# Substitutions in a minibinder against a Rhizobium protein

The target is a nucleotidyltransferase domain-containing protein from Rhizobium.

Target sequence: MSGLVAKELQRFADQILMAFLFGSMVDGNERPDSDVDLMIVGTLDVFALGESVERLQSTLGRQIDLNLHTPDEWRSLVTDRVIGKIMNGNRIMIALRGNDG

Starting binder: MSRRRRRKIRKLLKKIKSKEVAREILKYIYKRYGLPFPPKYRSLSQYLYALYKFLRKDYKAVKKVIRRILRR

Predicted structure:
Amino acid sequence: MSGLVAKELQRFADQILMAFLFGSMVDGNERPDSDVDLMIVGTLDVFALGESVERLQSTLGRQIDLNLHTPDEWRSLVTDRVIGKIMNGNRIMIALRGNDG
Amino acid sequence: MSRRRRRKIRKLLKKIKSKEVAREILKYIYKRYGLPFPPKYRSLSQYLYALYKFLRKDYKAVKKVIRRILRR
């Protein structure tokens, strides 16, 4: 799963600060039809990203619950309780070539 | 979707500058579809993605709501 996400998102690598999978699928509570929780922090064009998400949903056979934030928005959210729980939980980082940070 | 429609959607979304305005727009859209309340998203980007999805489904109606709210 993470490899397919990385492949689709690679074209946006210069615009993505970080991306990861989280939630029930990563925590071992997933159902066969569970949505895929995907966090993306970046400056991406929402329309271009939406097309990529649609392709991923078709490839994975599952719906993606996209959590999109800009880096500026993310900086304001690091003290948010829900974001804090996500960041303290299990996550599968999406490795993008050229964005090794 | 055509290249022209994509460009129009992008231009509309760029006009929405705050999550408070975006949420107001989304509330009107939910009411139009008979839905009670939209999710309370944490950032403008989340609202814009939600609005993008509605613009793809029903461009003319959603554009009208966006323009009405932005004129206020």
């Amino acid at each position: 799963m993470s490899g397919l996400v990385a492949k689709e998102l690679q074209r946006f690598a210069d615009q993505i600060l970080m991306a990861f999978l989280f939630g029930s699928m990563v925590d071992g509570n997933e159902r066969p039809d569970s949505d895929v929780d995907l966090m993306i922090v970046g400056t991406l064009d929402v329309f271009a990203l939406g097309e990529s998400v649609e392709r991923l949903q078709s490839t994975l056979g599952r719906q993606i619950d996209l959590n999109l934030h800009t880096p500026d928005e993310w900086r304001s959210l690091v003290t948010d309780r829900v974001i804090g729980k996500i960041m303290n939980g299990n996550r599968i980082m999406i490795a993008l070539r050229g964005n090794d940070g | 979707m055509s290249r022209r429609r994509r460009r129009k959607i992008r231009k509309l979304l760029k006009k929405i500058k705050s999550k408070e305005v975006a949420r107001e727009i989304l509330k009107y859209i939910y009411k139009r579809y008979g839905l009670p309340f939209p999710p309370k998203y944490r950032s403008l980007s989340q609202y814009l993605y939600a609005l993008y999805k509605f613009l793809r489904k029903d461009y003319k109606a959603v554009k009208k709501v966006i323009r009405r709210i932005l004129r206020r």

All structures and binding changes here come from prediction, not measurement.

## Mutant 1

Problem: How do R to L at position 10 and Y to F at position 49 affect the starting binder, the first parent sequence?

Solution: The mutant ranks far worse, with no reliable binding arrangement. In the parent, R10 in helix 1 only grazes target D45, while Y49 in helix 3 rests against target V46 and L66. Neither substitution can be blamed individually.

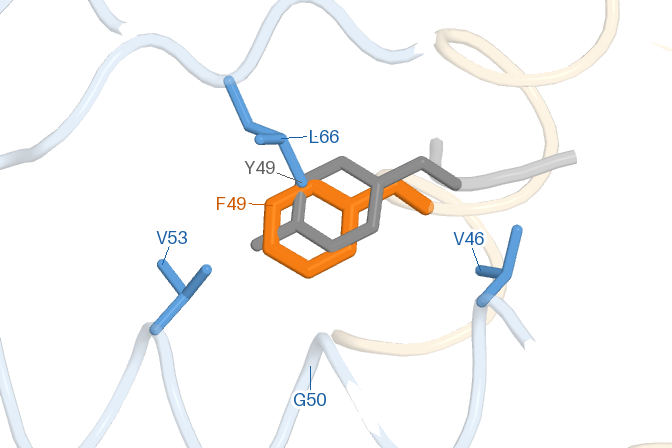
Y to F at position 49 near target V46 and L66, with the old side chain gray, the new orange and target residues blue. Throughout, dashed lines are the polar contacts of just the one model drawn; some don't hold up in repeat predictions, and the text doesn't count them.

## Mutant 2

Problem: What follows from S to P at position 43, in the loop before helix 3?

Solution: Predicted binding is much weaker, and placement becomes uncertain. S43 hydrogen-bonds to target H69 and the L68 backbone, and touches E73. Proline has neither a hydroxyl nor a backbone NH, so it probably cannot sustain these bonds.

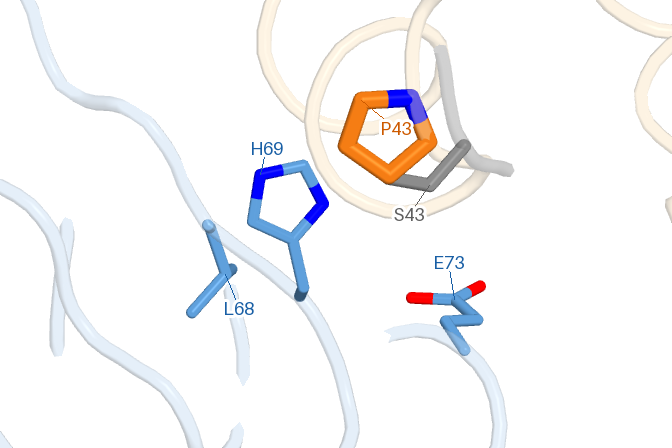
S to P at position 43, overlaid on the parent's pose, near target L68, H69 and E73.

## Mutant 3

Problem: How does the loop respond to R to L at position 42 with S to M at position 43?

Solution: Computed binding drops sharply, leaving no dependable pose. R42 lies against target L77, V82 and I83 and forms a salt bridge with D80. Leucine lacks that charge and methionine lacks serine's hydroxyl; either could matter.

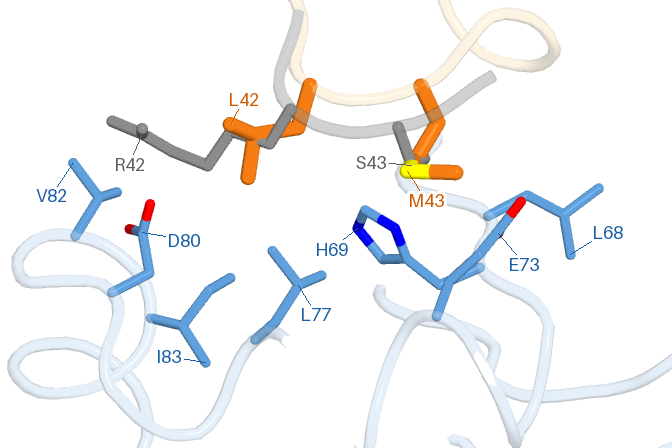
R to L at position 42 and S to M at position 43, near target H69, L77 and D80.

## Mutant 4

Problem: What happens in helix 3 with S to A at position 45 and Y to N at position 49?

Solution: A large predicted loss follows, without a trustworthy pose. S45 touches target L68 and hydrogen-bonds to E73 through both side chain and backbone. Alanine removes its hydroxyl, while asparagine removes the ring that meets target V46 and L66. Their effects cannot be separated.

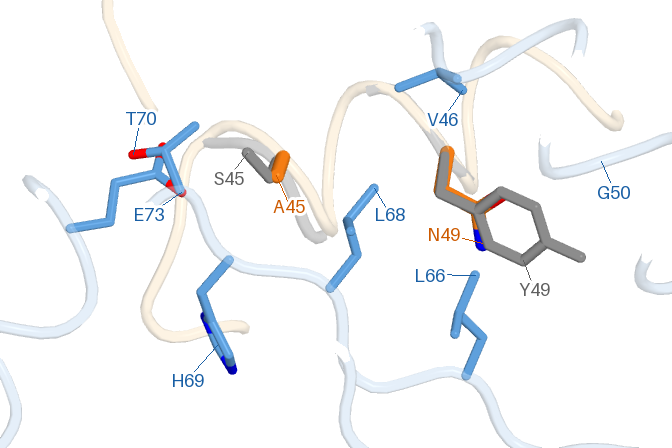
S to A at position 45 and Y to N at position 49, overlaid on the parent's pose, near target V46, L66 and E73.

## Mutant 5

Problem: What comes of S to N at position 43 with R to K at position 56?

Solution: This pair ranks far worse and cannot be placed confidently. Lysine keeps the charge that R56, in helix 3, uses to pair with target E54. Asparagine is polar but may be too bulky for serine's site, though neither substitution is tested alone.

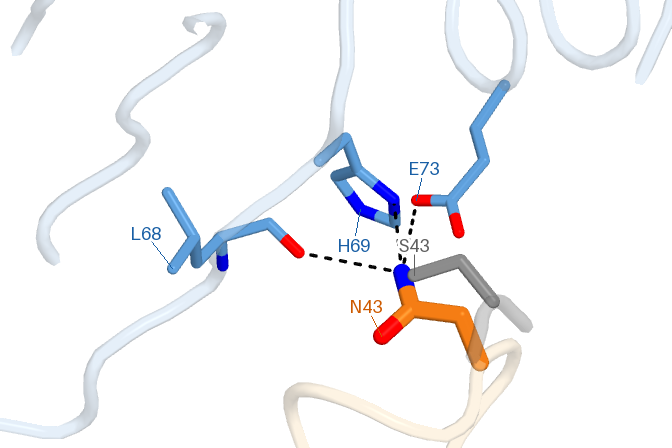
S to N at position 43, near target L68, H69 and E73.

## Mutant 6

Problem: How does Y to K at position 52, in helix 3, fare?

Solution: Predicted affinity is about unchanged, so the parent sequence stays. Y52 contacts target V46, F47 and G50. Lysine keeps the first two, plausibly through its long carbon chain, and binder Y49 picks up G50.

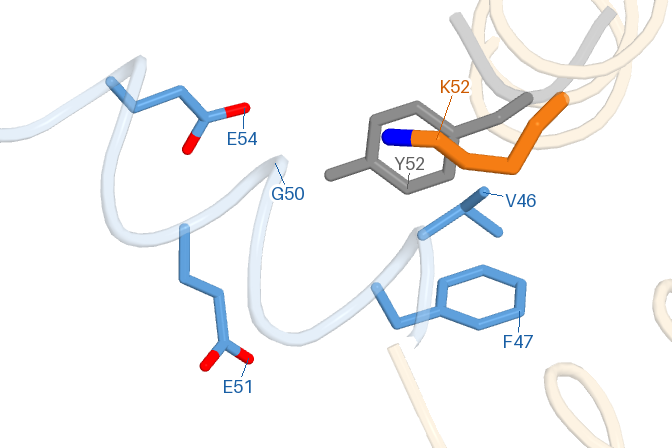
Y to K at position 52, near target V46, F47 and G50.

## Mutant 7

Problem: What results from Q to M at position 46 with R to Q at position 72?

Solution: The mutant ranks better and becomes the parent sequence. In helix 3, Q46 hydrogen-bonds to target N67 and touches H69; M46 instead lies along the target strand at L66, N67 and L68. Binder Y52 gains a hydrogen bond to the target's E51 backbone. Terminal position 72 makes no lasting contact either way, so methionine's nonpolar packing is the likelier, though unproven, cause.

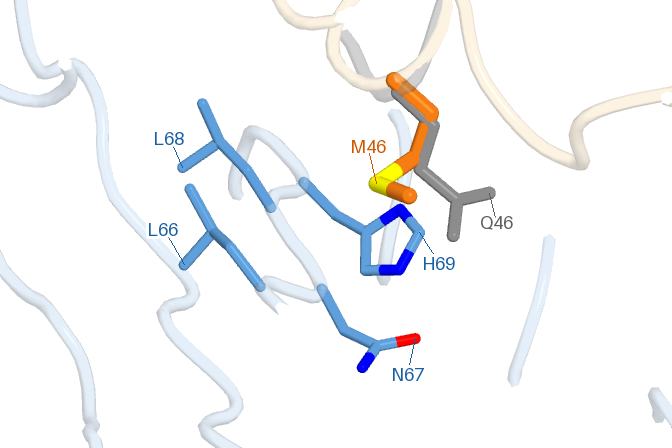
Q to M at position 46, near target L66, N67 and L68.

## Mutant 8

Problem: What does Y to F at position 49 do alone?

Solution: Computed binding goes down. F49 keeps tyrosine's contacts with target V46 and L66 and adds G50, but binder Y52 loses its bond to the E51 backbone. The missing hydroxyl may subtly shift how helix 3 sits.

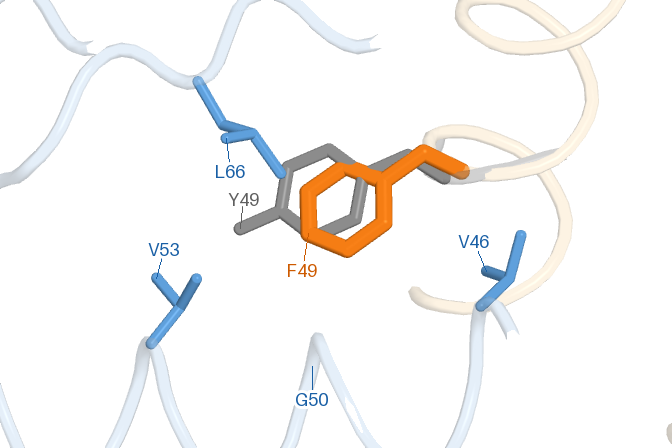
Y to F at position 49, near target V46, G50 and L66.

## Mutant 9

Problem: What about Y to F at position 33, in helix 2?

Solution: The ranking holds about level, and the substitution is not kept. Neither ring makes steady contact with the target.

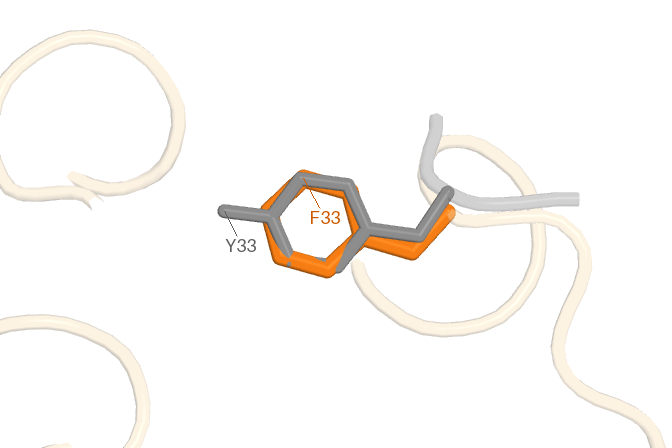
Y to F at position 33, with no target residue close enough to show.

## Mutant 10

Problem: How do K to E at position 8 and K to R at position 64 perform together?

Solution: Predicted affinity is higher, and both enter the parent sequence. These positions, in helices 1 and 4, have no persistent target contact before or after, so contacts do not explain the gain.

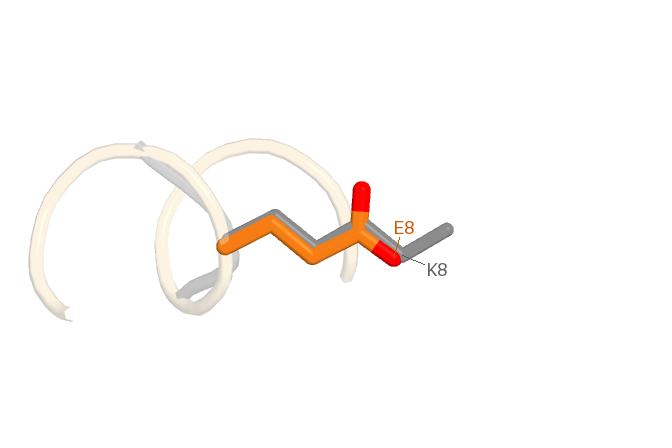
K to E at position 8, with no target residue close enough to show.

## Mutant 11

Problem: What follows from S to P at position 43 with M to Y at position 46?

Solution: Predicted binding is far weaker, with no clear pose. Tyrosine might crowd the target's L66–L68 strand where methionine fits. However, proline alone was already highly damaging, so this says little about tyrosine.

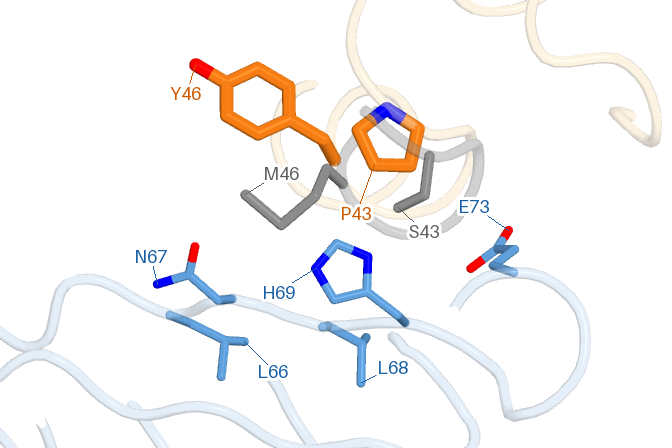
S to P at position 43 and M to Y at position 46, overlaid on the parent's pose, near target L66, L68 and H69.

## Mutant 12

Problem: And S to P at position 43 with Y to Q at position 49?

Solution: The mutant ranks far worse, its placement unresolved. Glutamine replaces the ring against target V46 and L66 with a polar chain, but proline's likely disruption of bonds to L68 and H69 could suffice.

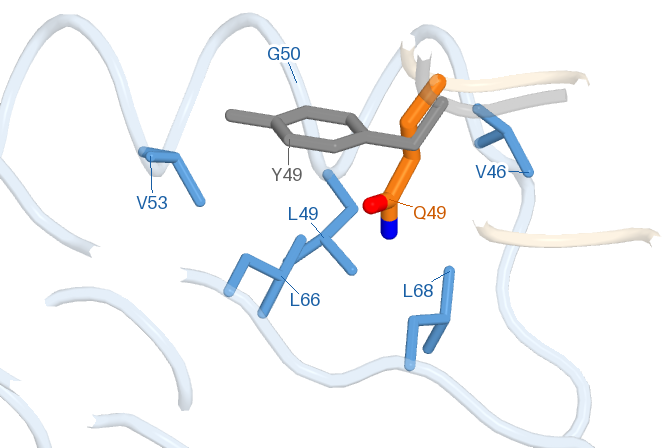
Y to Q at position 49, overlaid on the parent's pose, near target V46 and L66.

## Mutant 13

Problem: What does Y to V at position 52 change?

Solution: Computed binding barely moves, and the parent sequence stands. Y52 now touches target F47 and G50 and hydrogen-bonds to E54 and the E51 backbone. Valine keeps only F47, while binder R10 and L48 lose contact with target F47 and V46, respectively. Together with the lysine result, this suggests that tyrosine is dispensable here.

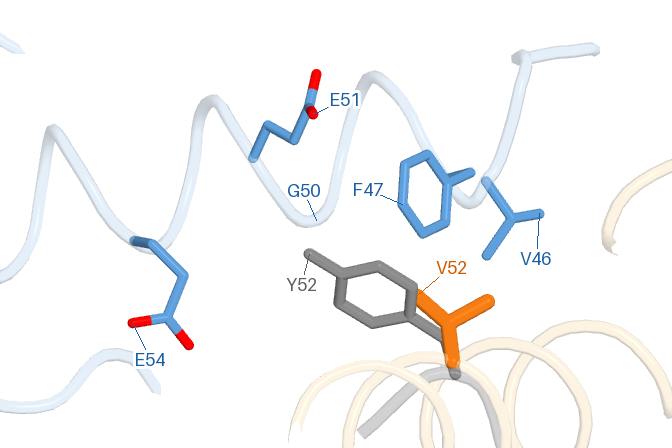
Y to V at position 52, near target F47, G50, E51 and E54.

## Mutant 14

Problem: How does helix 1 take R to I at position 10 with L to I at position 13?

Solution: Predicted affinity is lower. I10 still touches target F47 but loses arginine's salt bridge to D45, and I13 loses leucine's marginal contact with target V46. Binder L48 also leaves V46, and Y52 loses its bond to target E54. The missing salt bridge is a plausible cause, but is not isolated.

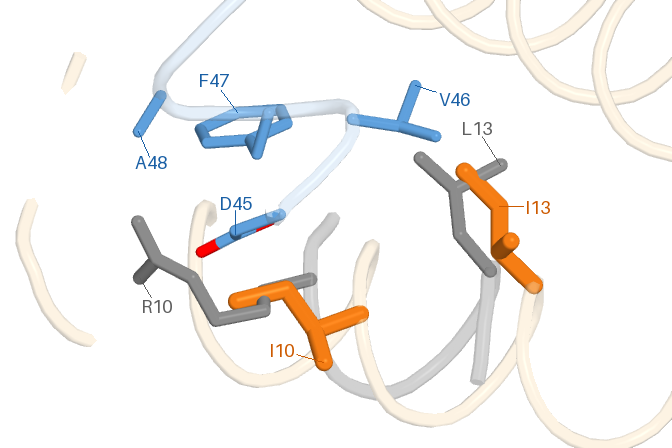
R to I at position 10 and L to I at position 13, near target D45, V46 and F47.

## Mutant 15

Problem: What happens with R to Q at position 6, in helix 1?

Solution: A predicted gain makes this the parent sequence. Q6 keeps arginine's contact with target F47 but gives up the salt bridge to E51. Binder Y52 gains hydrogen bonds to target E51 and the G50 backbone while losing one to E54, and Y49 leaves target V46. Removing arginine may free E51 for helix 3.

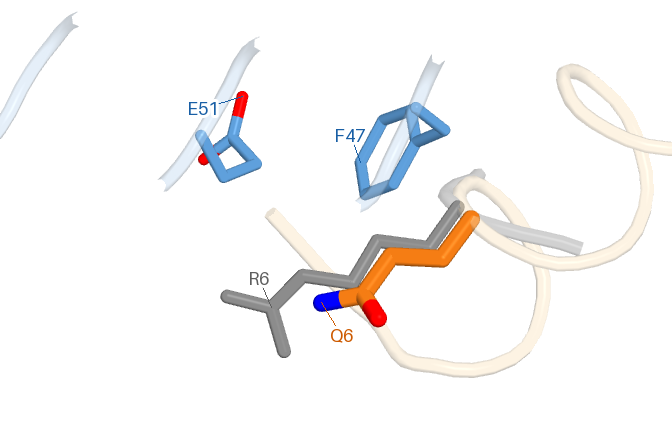
R to Q at position 6, near target F47 and E51.

## Mutant 16

Problem: What is the effect of R to I at position 42?

Solution: Computed binding falls steeply. I42 keeps target L77 and I83 and adds H69, but loses V82 and the D80 salt bridge. Binder Y52 also loses two hydrogen bonds, and trades places with L48 as a partner of target V46. This site apparently needs arginine's reach and charge.

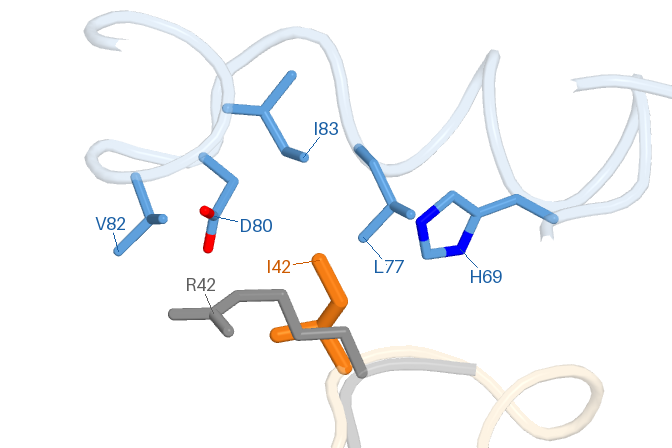
R to I at position 42, near target H69, L77, D80 and I83.

## What the predictions favor

Mutant 15 is best overall, ranking far better than the start with a confidently predicted interface. It carries R to Q at position 6, K to E at 8, Q to M at 46, K to R at 64 and R to Q at 72.

Final binder: MSRRRQREIRKLLKKIKSKEVAREILKYIYKRYGLPFPPKYRSLSMYLYALYKFLRKDYKAVKRVIRRILRQ

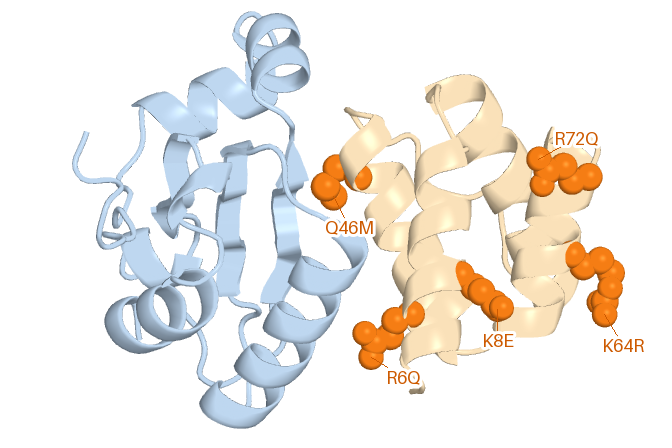
The final complex, with the target pale blue, the binder pale orange and side chains differing from the start as orange spheres.

The predictions favor a binder anchored by long, positive R42 at target D80 and its nonpolar neighbors, and small, polar S43 at L68 and H69. Binder S45 bonds to target E73, though its importance is not isolated. Helix 3 appears best served by flexible, nonpolar M46 along the target strand and by tyrosine at 49 against L66, while position 52 tolerates lysine or valine.

Around target F47, the predictions favor neutral glutamine at binder position 6 and, less certainly, positive R10 beside target D45. They argue against isoleucine at 42, proline at 43 and phenylalanine at 49, and every mutant that replaces R42 or S43 ranks far worse.